# A minibinder for a bacterial AIG2-like protein

The surface this binder covers is made of helices, loops and a little strand, and is rich in tyrosines and charged side chains. It belongs to a bacterial gamma-glutamylcyclotransferase AIG2-like domain-containing protein.

Target sequence: MKLNLGENVWYFAYGSNMDTERMKERVGRLPDRIPGVLRNWRLEFNKAWENIPGAGFANIVPCPGDAVEGVLYLLLGEELRELDRYEGVPRHYKQRQVSVERRETGEVVAAVTYVASPDKVRHGLKPTREYIGYLLSGADCLSKEYVQHLQAVETLN

The binder is a helical miniprotein of 87 residues, whose fourth helix leads into a short C-terminal tail.

Starting sequence: GRDLPALQEFVREHISEPDPDRLVDAIERYLRRHGMLNRPSDAEFMAPLRRIARDHRAASGGSGPEANRALFDAIENAISESFFHFQ

Backbone model:
Amino acid sequence: MKLNLGENVWYFAYGSNMDTERMKERVGRLPDRIPGVLRNWRLEFNKAWENIPGAGFANIVPCPGDAVEGVLYLLLGEELRELDRYEGVPRHYKQRQVSVERRETGEVVAAVTYVASPDKVRHGLKPTREYIGYLLSGADCLSKEYVQHLQAVETLN
Amino acid sequence: GRDLPALQEFVREHISEPDPDRLVDAIERYLRRHGMLNRPSDAEFMAPLRRIARDHRAASGGSGPEANRALFDAIENAISESFFHFQ
């Protein structure tokens, strides 16, 4: 997506970027953040973690009837460009335009998220315990039921 | 904090080093100098990185521009996965 560097853009995080310290390290400040829901998608851990066999990073796949919960961050265009570097765009992840519902109001906003490049998607992967911990650190923006789901995810270690 | 572009440039500048242990030692010194090995999980990264470098250099055609590019990509992947984590 092309944006002026000074323009605001909503970014939807569903993985380790829900951790506020990690997000602050990447963009140099803690952006405004609110709970978001991406409907008709499902969270999976199917993006290859090539240096830990069997491990996967978070990804989302289209799935009618399911939802992904996460964090909407209000970024500047320059901050989103910097985030692309940390997400390994385009080899590892690609930007995707999505419509995300603000969980507390129902308002739908246009946002950018990251989806794993298809050639990096593998079957049978599991997150590490440390990695899932970064997702759980976003619990203030997640429903109780979603947190329970994340806590029940089988981890590699 | 952690400056991925600066680390990537450091690795790029040193990738022509043919001895994999000297290359990884230089990367380790860079990481320590910049406070990037101060967590227990950070320190566990160095052994896998050394294995990657040794394996690439031992492979047929393990030196030269193409081999250096392949090793750079493998090191960059390992750094991204271990220190920065994807989405």
């Amino acid at each position: 997506m092309k944006l002026n560097l000074g323009e605001n853009v909503w970014y939807f995080a569903y993985g380790s970027n829900m951790d506020t310290e990690r997000m602050k390290e990447r963009v140099g400040r803690l952006p405004d953040r609110i709970p978001g829901v991406l409907r008709n998608w499902r969270l999976e851990f199917n993006k290859a973690w090539e240096n830990i066999p069997g491990a996967g990073f978070a990804n989302i796949v289209p799935c009618p009837g399911d939802a992904v919960e996460g964090v909407l961050y209000l970024l500047l265009g320059e901050e989103l460009r910097e985030l692309d570097r940390y997400e390994g765009v385009p080899r590892h992840y690609k930007q995707r335009q999505v419509s995300v519902e603000r969980r507390e109001t129902g308002e739908v906003v246009a946002a950018v998220t990251y989806v794993a490049s298809p050639d990096k998607v593998r079957h049978g992967l599991k997150p590490t315990r440390e990695y899932i911990g970064y997702l759980l650190s976003g619990a203030d923006c997640l429903s109780k039921e979603y947190v329970q789901h994340l806590q029940a995810v089988e981890t590699l270690n | 904090g952690r400056d991925l572009p600066a680390l990537q440039e450091f690795v790029r500048e040193h990738i022509s080093e043919p001895d994999p242990d000297r290359l990884v030692d230089a990367i380790e010194r860079y990481l320590r100098r910049h406070g990037m090995l101060n967590r227990p999980s950070d320190a566990e990264f160095m052994a896998p990185l050394r294995r990657i470098a040794r394996d690439h250099r031992a492979a047929s055609g393990g030196s030269g521009p193409e081999a250096n590019r392949a090793l750079f990509d493998a090191i960059e992947n390992a750094i991204s996965e271990s220190f920065f984590h994807f989405q």

All structures here, and all verdicts on whether a swap helps or harms binding, come from computation rather than measurement. Each mutant is made from the working design, the best binder so far, and compared with it. Swaps always refer to binder residues.

## Where helix 4 meets the tail

What does F83E, at the end of helix 4, do? The starting design cannot be placed reliably on the target, so the contacts of its residues are unknown. By the model, this mutant is less likely to bind. Its placement is also uncertain, leaving the loss unexplained.

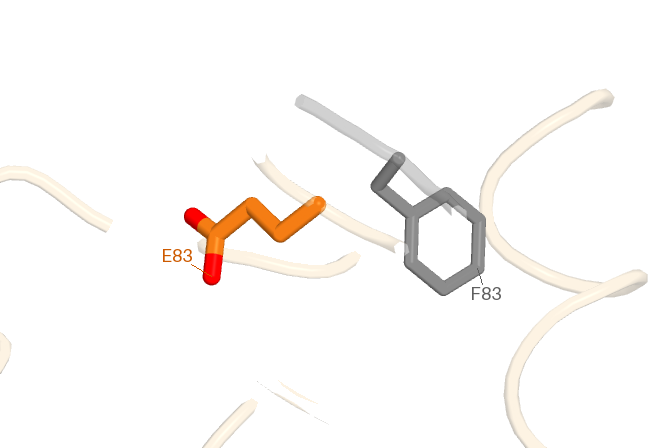
F83E, with the old side chain gray and the new one orange; target residues, blue in close-ups, are too distant to be drawn here. Each close-up shows one of several predicted models, with close polar atoms joined by dashes; the description keeps to bonds found in a majority of the models.

How does F84D/F86Y fare, replacing two tail phenylalanines whose partners are unknown? The model finds binding less likely. No dependable pose emerges. Both swaps add polarity, which may not suit the tail, but their effects cannot be separated.

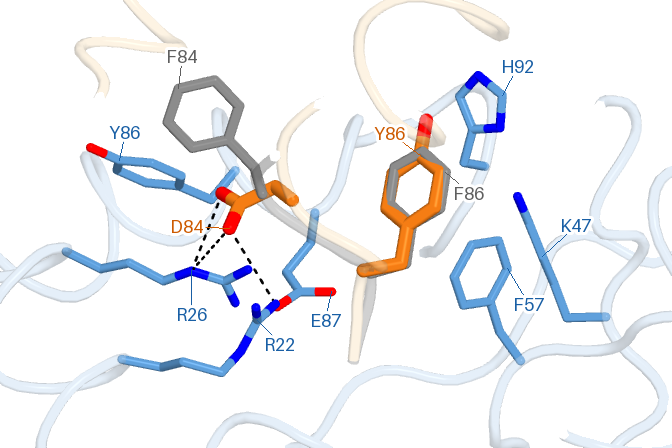
F84D/F86Y with target R22, R26, F57, Y86, E87 and H92.

What about A78R/F86V, which puts a long, charged side chain on helix 4 and a small, branched one in the tail? Again the old contacts are unknown. Predicted binding becomes less likely. With no trustworthy complex, either the added arginine or the lost ring could be responsible.

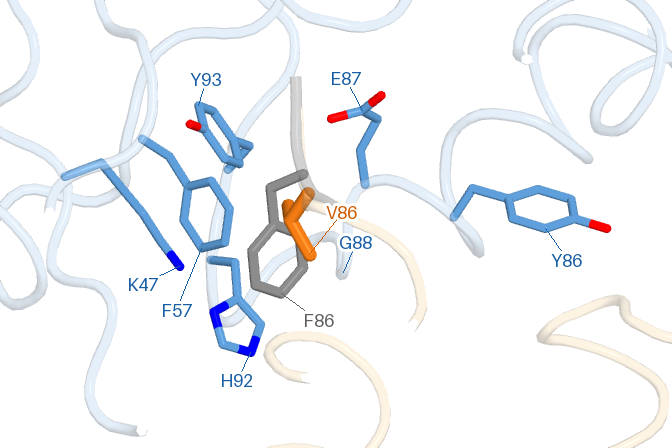
F86V with target K47, F57, E87, H92 and Y93.

Can leucine stand in for a tail phenylalanine of unknown contacts, as in F84L? This mutant is less likely to bind, by the model, and its position stays unresolved. Since leucine is also hydrophobic, the size or flat shape of the ring probably matters.

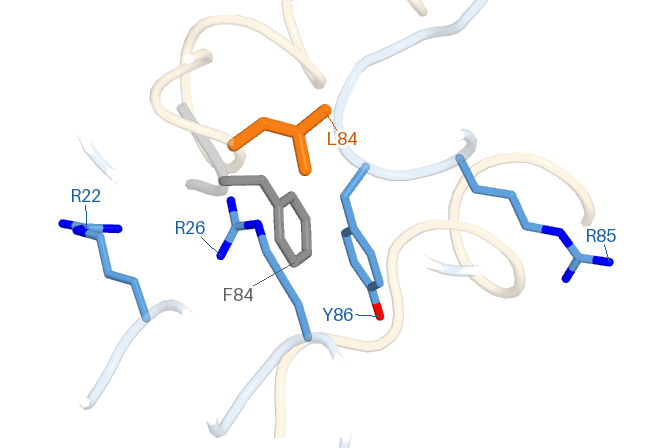
F84L with target R22, R26, R85 and Y86.

What happens with H85P, at a tail histidine that likewise has no known partners? The model rates it more likely to bind, and it becomes the working design. The binder now takes a definite pose. Its P85 rests against target R22 and Y131, with backbone hydrogen bonds to target S16 and R26. Proline restricts backbone rotation, so it may hold the tail in a shape that fits.

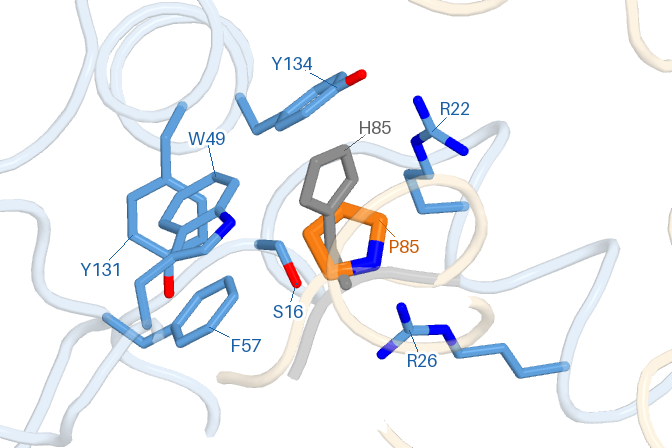
H85P with target S16, R22, R26 and Y131.

## Contacts from the helices and tail

How does E81N/F84H compare? On binder helix 4, E81 lies against target W49, E50 and F57, and hydrogen-bonds to the target's N51 side chain and E50 and N51 backbone. Binder F84 touches target Y86 and bonds through its backbone to target R26. Binding is far less likely, by the model, and the pose is no longer reliable. Asparagine may be too short to reach the target loop, and histidine too polar for the tyrosine, but neither swap is isolated here.

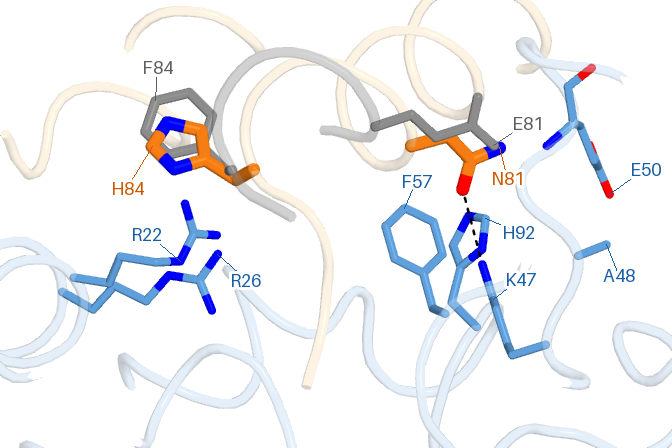
E81N/F84H with target R22, R26, E50 and F57.

What follows from L4Y, where a leucine on binder helix 1 leans on target Y86? The model judges the mutant less likely to bind. It cannot be placed with confidence, so crowding by the larger tyrosine is only a guess.

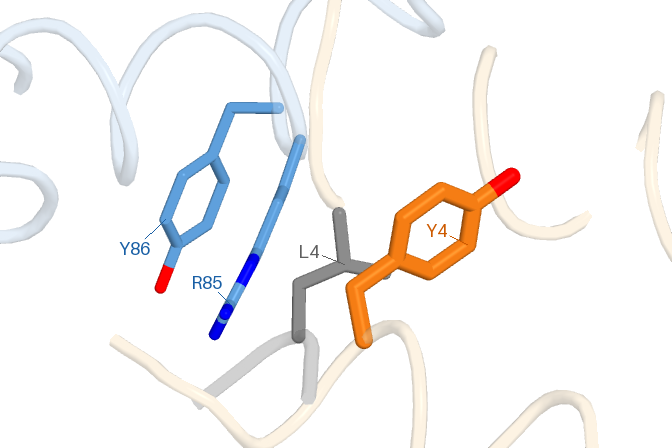
L4Y with target R85 and Y86.

How does the tail respond to the charges of F84R/F86E? Binder F84 sits against target Y86. Binder F86 nestles among target F57, E87, H92 and Y93, with backbone hydrogen bonds to target S16 and Y131. The result is a mutant far less likely to bind in the model, with no settled pose. Lost aromatic packing is a plausible cause, and target E87 might also repel the new glutamate.

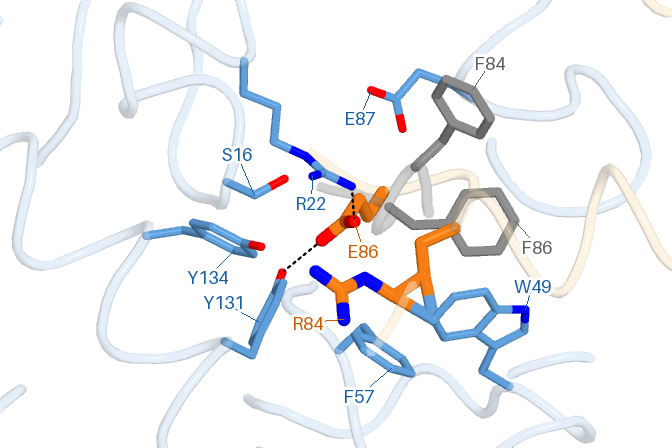
F84R/F86E with target S16, R22, F57, E87 and Y131.

What does Q8E/E81M bring? On binder helix 1, Q8 only grazes target R85, whereas binder E81 hydrogen-bonds to the target loop at E50 and N51. The modelled chance of binding falls sharply. The new contacts are unclear. Methionine has the length but cannot replace a carboxylate's hydrogen bonds, which makes E81M the likelier cause, though Q8E may contribute.

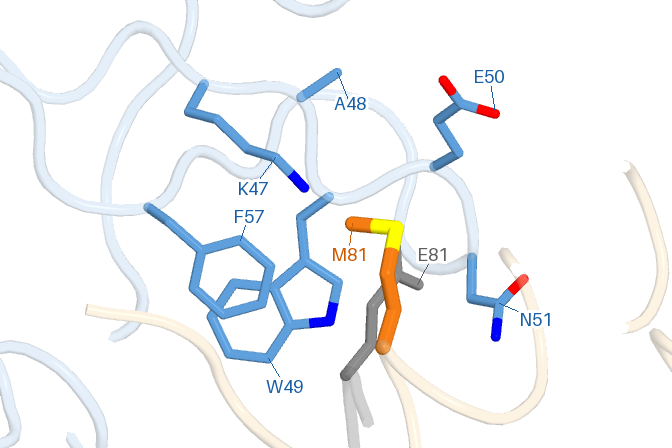
E81M with target W49, E50, N51 and F57.

And P5Q/F86W? On binder helix 1, P5 lies against target R85 and Y86, while binder F86 occupies the site lined by target F57, E87, H92 and Y93. The model makes this mutant far less likely to bind and gives it no clear position. Tryptophan may be too bulky for that site, although losing the proline could also matter.

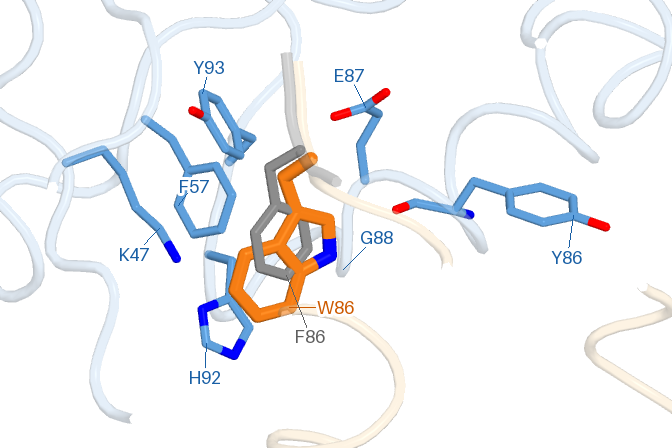
F86W with target F57, E87, H92 and Y93.

Where does I52N/F84E land? On binder helix 3, I52 just brushes target N51, and binder F84 contacts target Y86 and R26. By the model, binding is much less likely. No reliable complex shows why. Glutamate would remove the ring's packing, while asparagine might weaken the binder's own helical bundle.

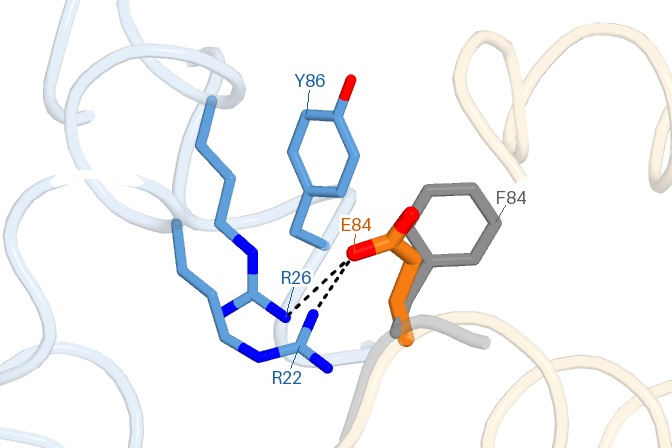
F84E with target R22, R26 and Y86.

What is the effect of P5G/E76L? Binder P5 touches target R85 and Y86, and E76, on binder helix 4, forms a salt bridge with target R91. The mutant is about as likely to bind as before, by the model, so the working design still carries only H85P. Binder G5 scarcely reaches target R85 and binder L76 has no lasting partner, but binder L4 now also rests on target R85. The lost contacts seem dispensable, or the new one may offset them.

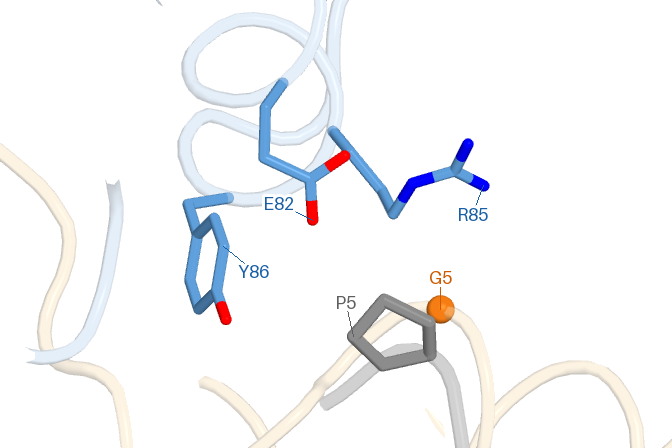
P5G with target E82, R85 and Y86.

## The chain ends and the loops facing helix 4

What does Q87A do at the binder's C-terminus? The glutamine hydrogen-bonds to target Y11 and lies against target Y14, E87 and Y114, while its backbone bonds to target A58, E87 and Y131. Binding becomes more likely in the model, and the swap is carried forward. Alanine tucks against target A58 and Y93, keeps the bond to target E87, and forms backbone-to-backbone hydrogen bonds with target S16 and N17. The smaller side chain probably lets the chain end settle more comfortably.

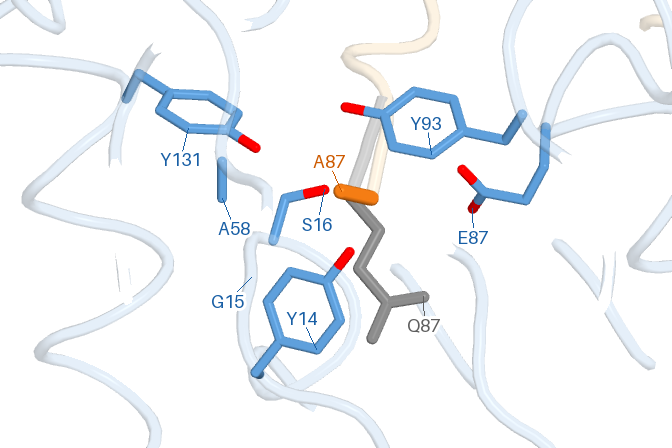
Q87A with target Y14, S16, A58, E87 and Y93.

How about P48L/N77S? On binder helix 3, P48 makes no consistent contact, while N77 on helix 4 hydrogen-bonds to target E50 and touches target H92. The model finds this mutant far more likely to bind, and both swaps join the working design. Binder L48 meets target N51, binder S77 hydrogen-bonds to target R91 and H92, and the backbone of binder D73 gains a bond to target R91. Removing proline may steady helix 3, and serine may let helix 4 sit closer, but the credit cannot be divided.

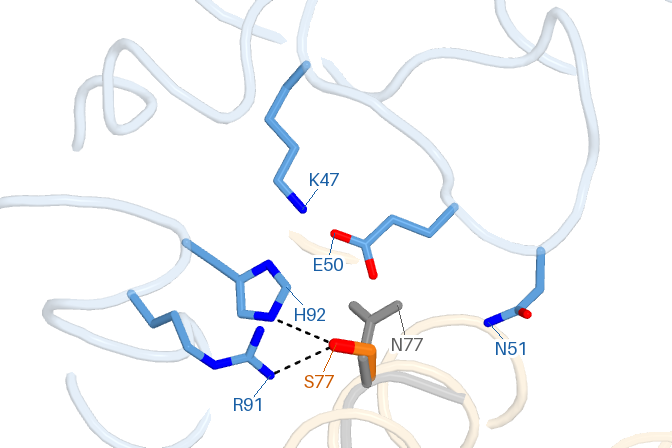
N77S with target E50, N51, R91 and H92.

What comes of E81S? The binder's glutamate contacts target W49 and F57 and hydrogen-bonds to the target loop at E50 and N51, but it also lies near the negative charge of that E50. This mutant is far less likely to bind, by the model. Its pose becomes uncertain. Serine presumably cannot reach the loop, at a cost outweighing any relief from repulsion. The asparagine and methionine mutants also fit a need for both length and a carboxylate.

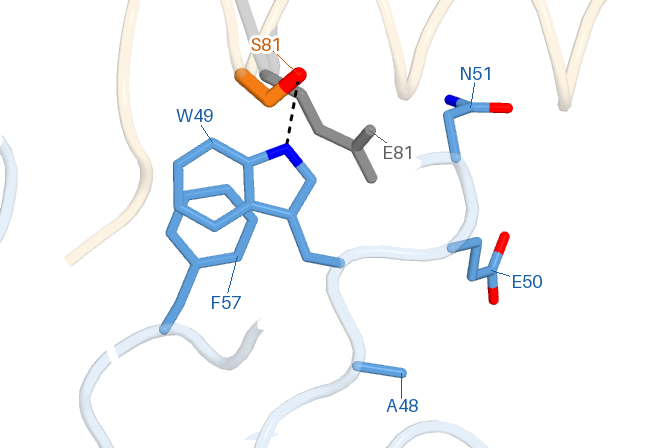
E81S with target W49, E50, N51 and F57.

How does D3S/S82H perform? Binder D3, just before helix 1, skims target Y86, and S82 on binder helix 4 has no regular partner. The model considers binding more likely, so both swaps are kept. Binder S3 and H82 make only glancing contact with target Y86 and N51, respectively. The backbone of binder A78 gains a hydrogen bond to target N51. Binder E81 loses its bond to that side chain but keeps those to the loop's backbone, and is no longer close to the charge of target E50. The benefit may lie in this rearrangement, which cannot be assigned to either swap.

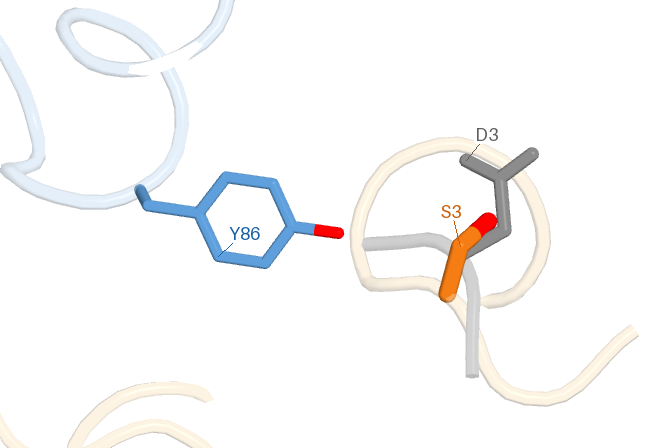
D3S with target Y86.

## The whole interface

The best design overall carries D3S/P48L/N77S/S82H/H85P/Q87A. By the model, it is far more likely to bind than the starting design, and its interface is predicted with confidence.

Final sequence: GRSLPALQEFVREHISEPDPDRLVDAIERYLRRHGMLNRPSDAEFMALLRRIARDHRAASGGSGPEANRALFDAIESAISEHFFPFA

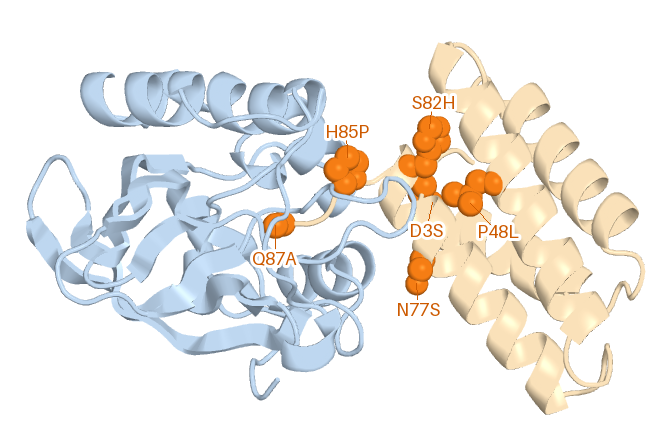
The final complex, with the target pale blue, the binder pale orange and the side chains that differ from the start as orange spheres.

The predictions favor a binder whose tail and helix 4 carry the interface. In the tail, they favor phenylalanine at 84 against target Y86, proline at 85 beside target R22 and Y131, phenylalanine at 86 among target F57, H92 and Y93, and a small alanine at 87. The case for binder F86 is less direct, since it changes only alongside other residues.

On helix 4, they favor glutamate at 81, bonded to the target backbone at E50 and N51. Serine at binder position 77, facing target R91 and H92, is favored together with leucine at 48, as is serine at 3 together with histidine at 82. On helix 1, leucine at 4 is preferred to tyrosine, while binder P5 and E76 appear replaceable, at least as a pair.

The predictions argue against shortening or neutralizing binder E81, making binder F83 acidic, or trading the tail's phenylalanines for charged, more polar or differently sized side chains.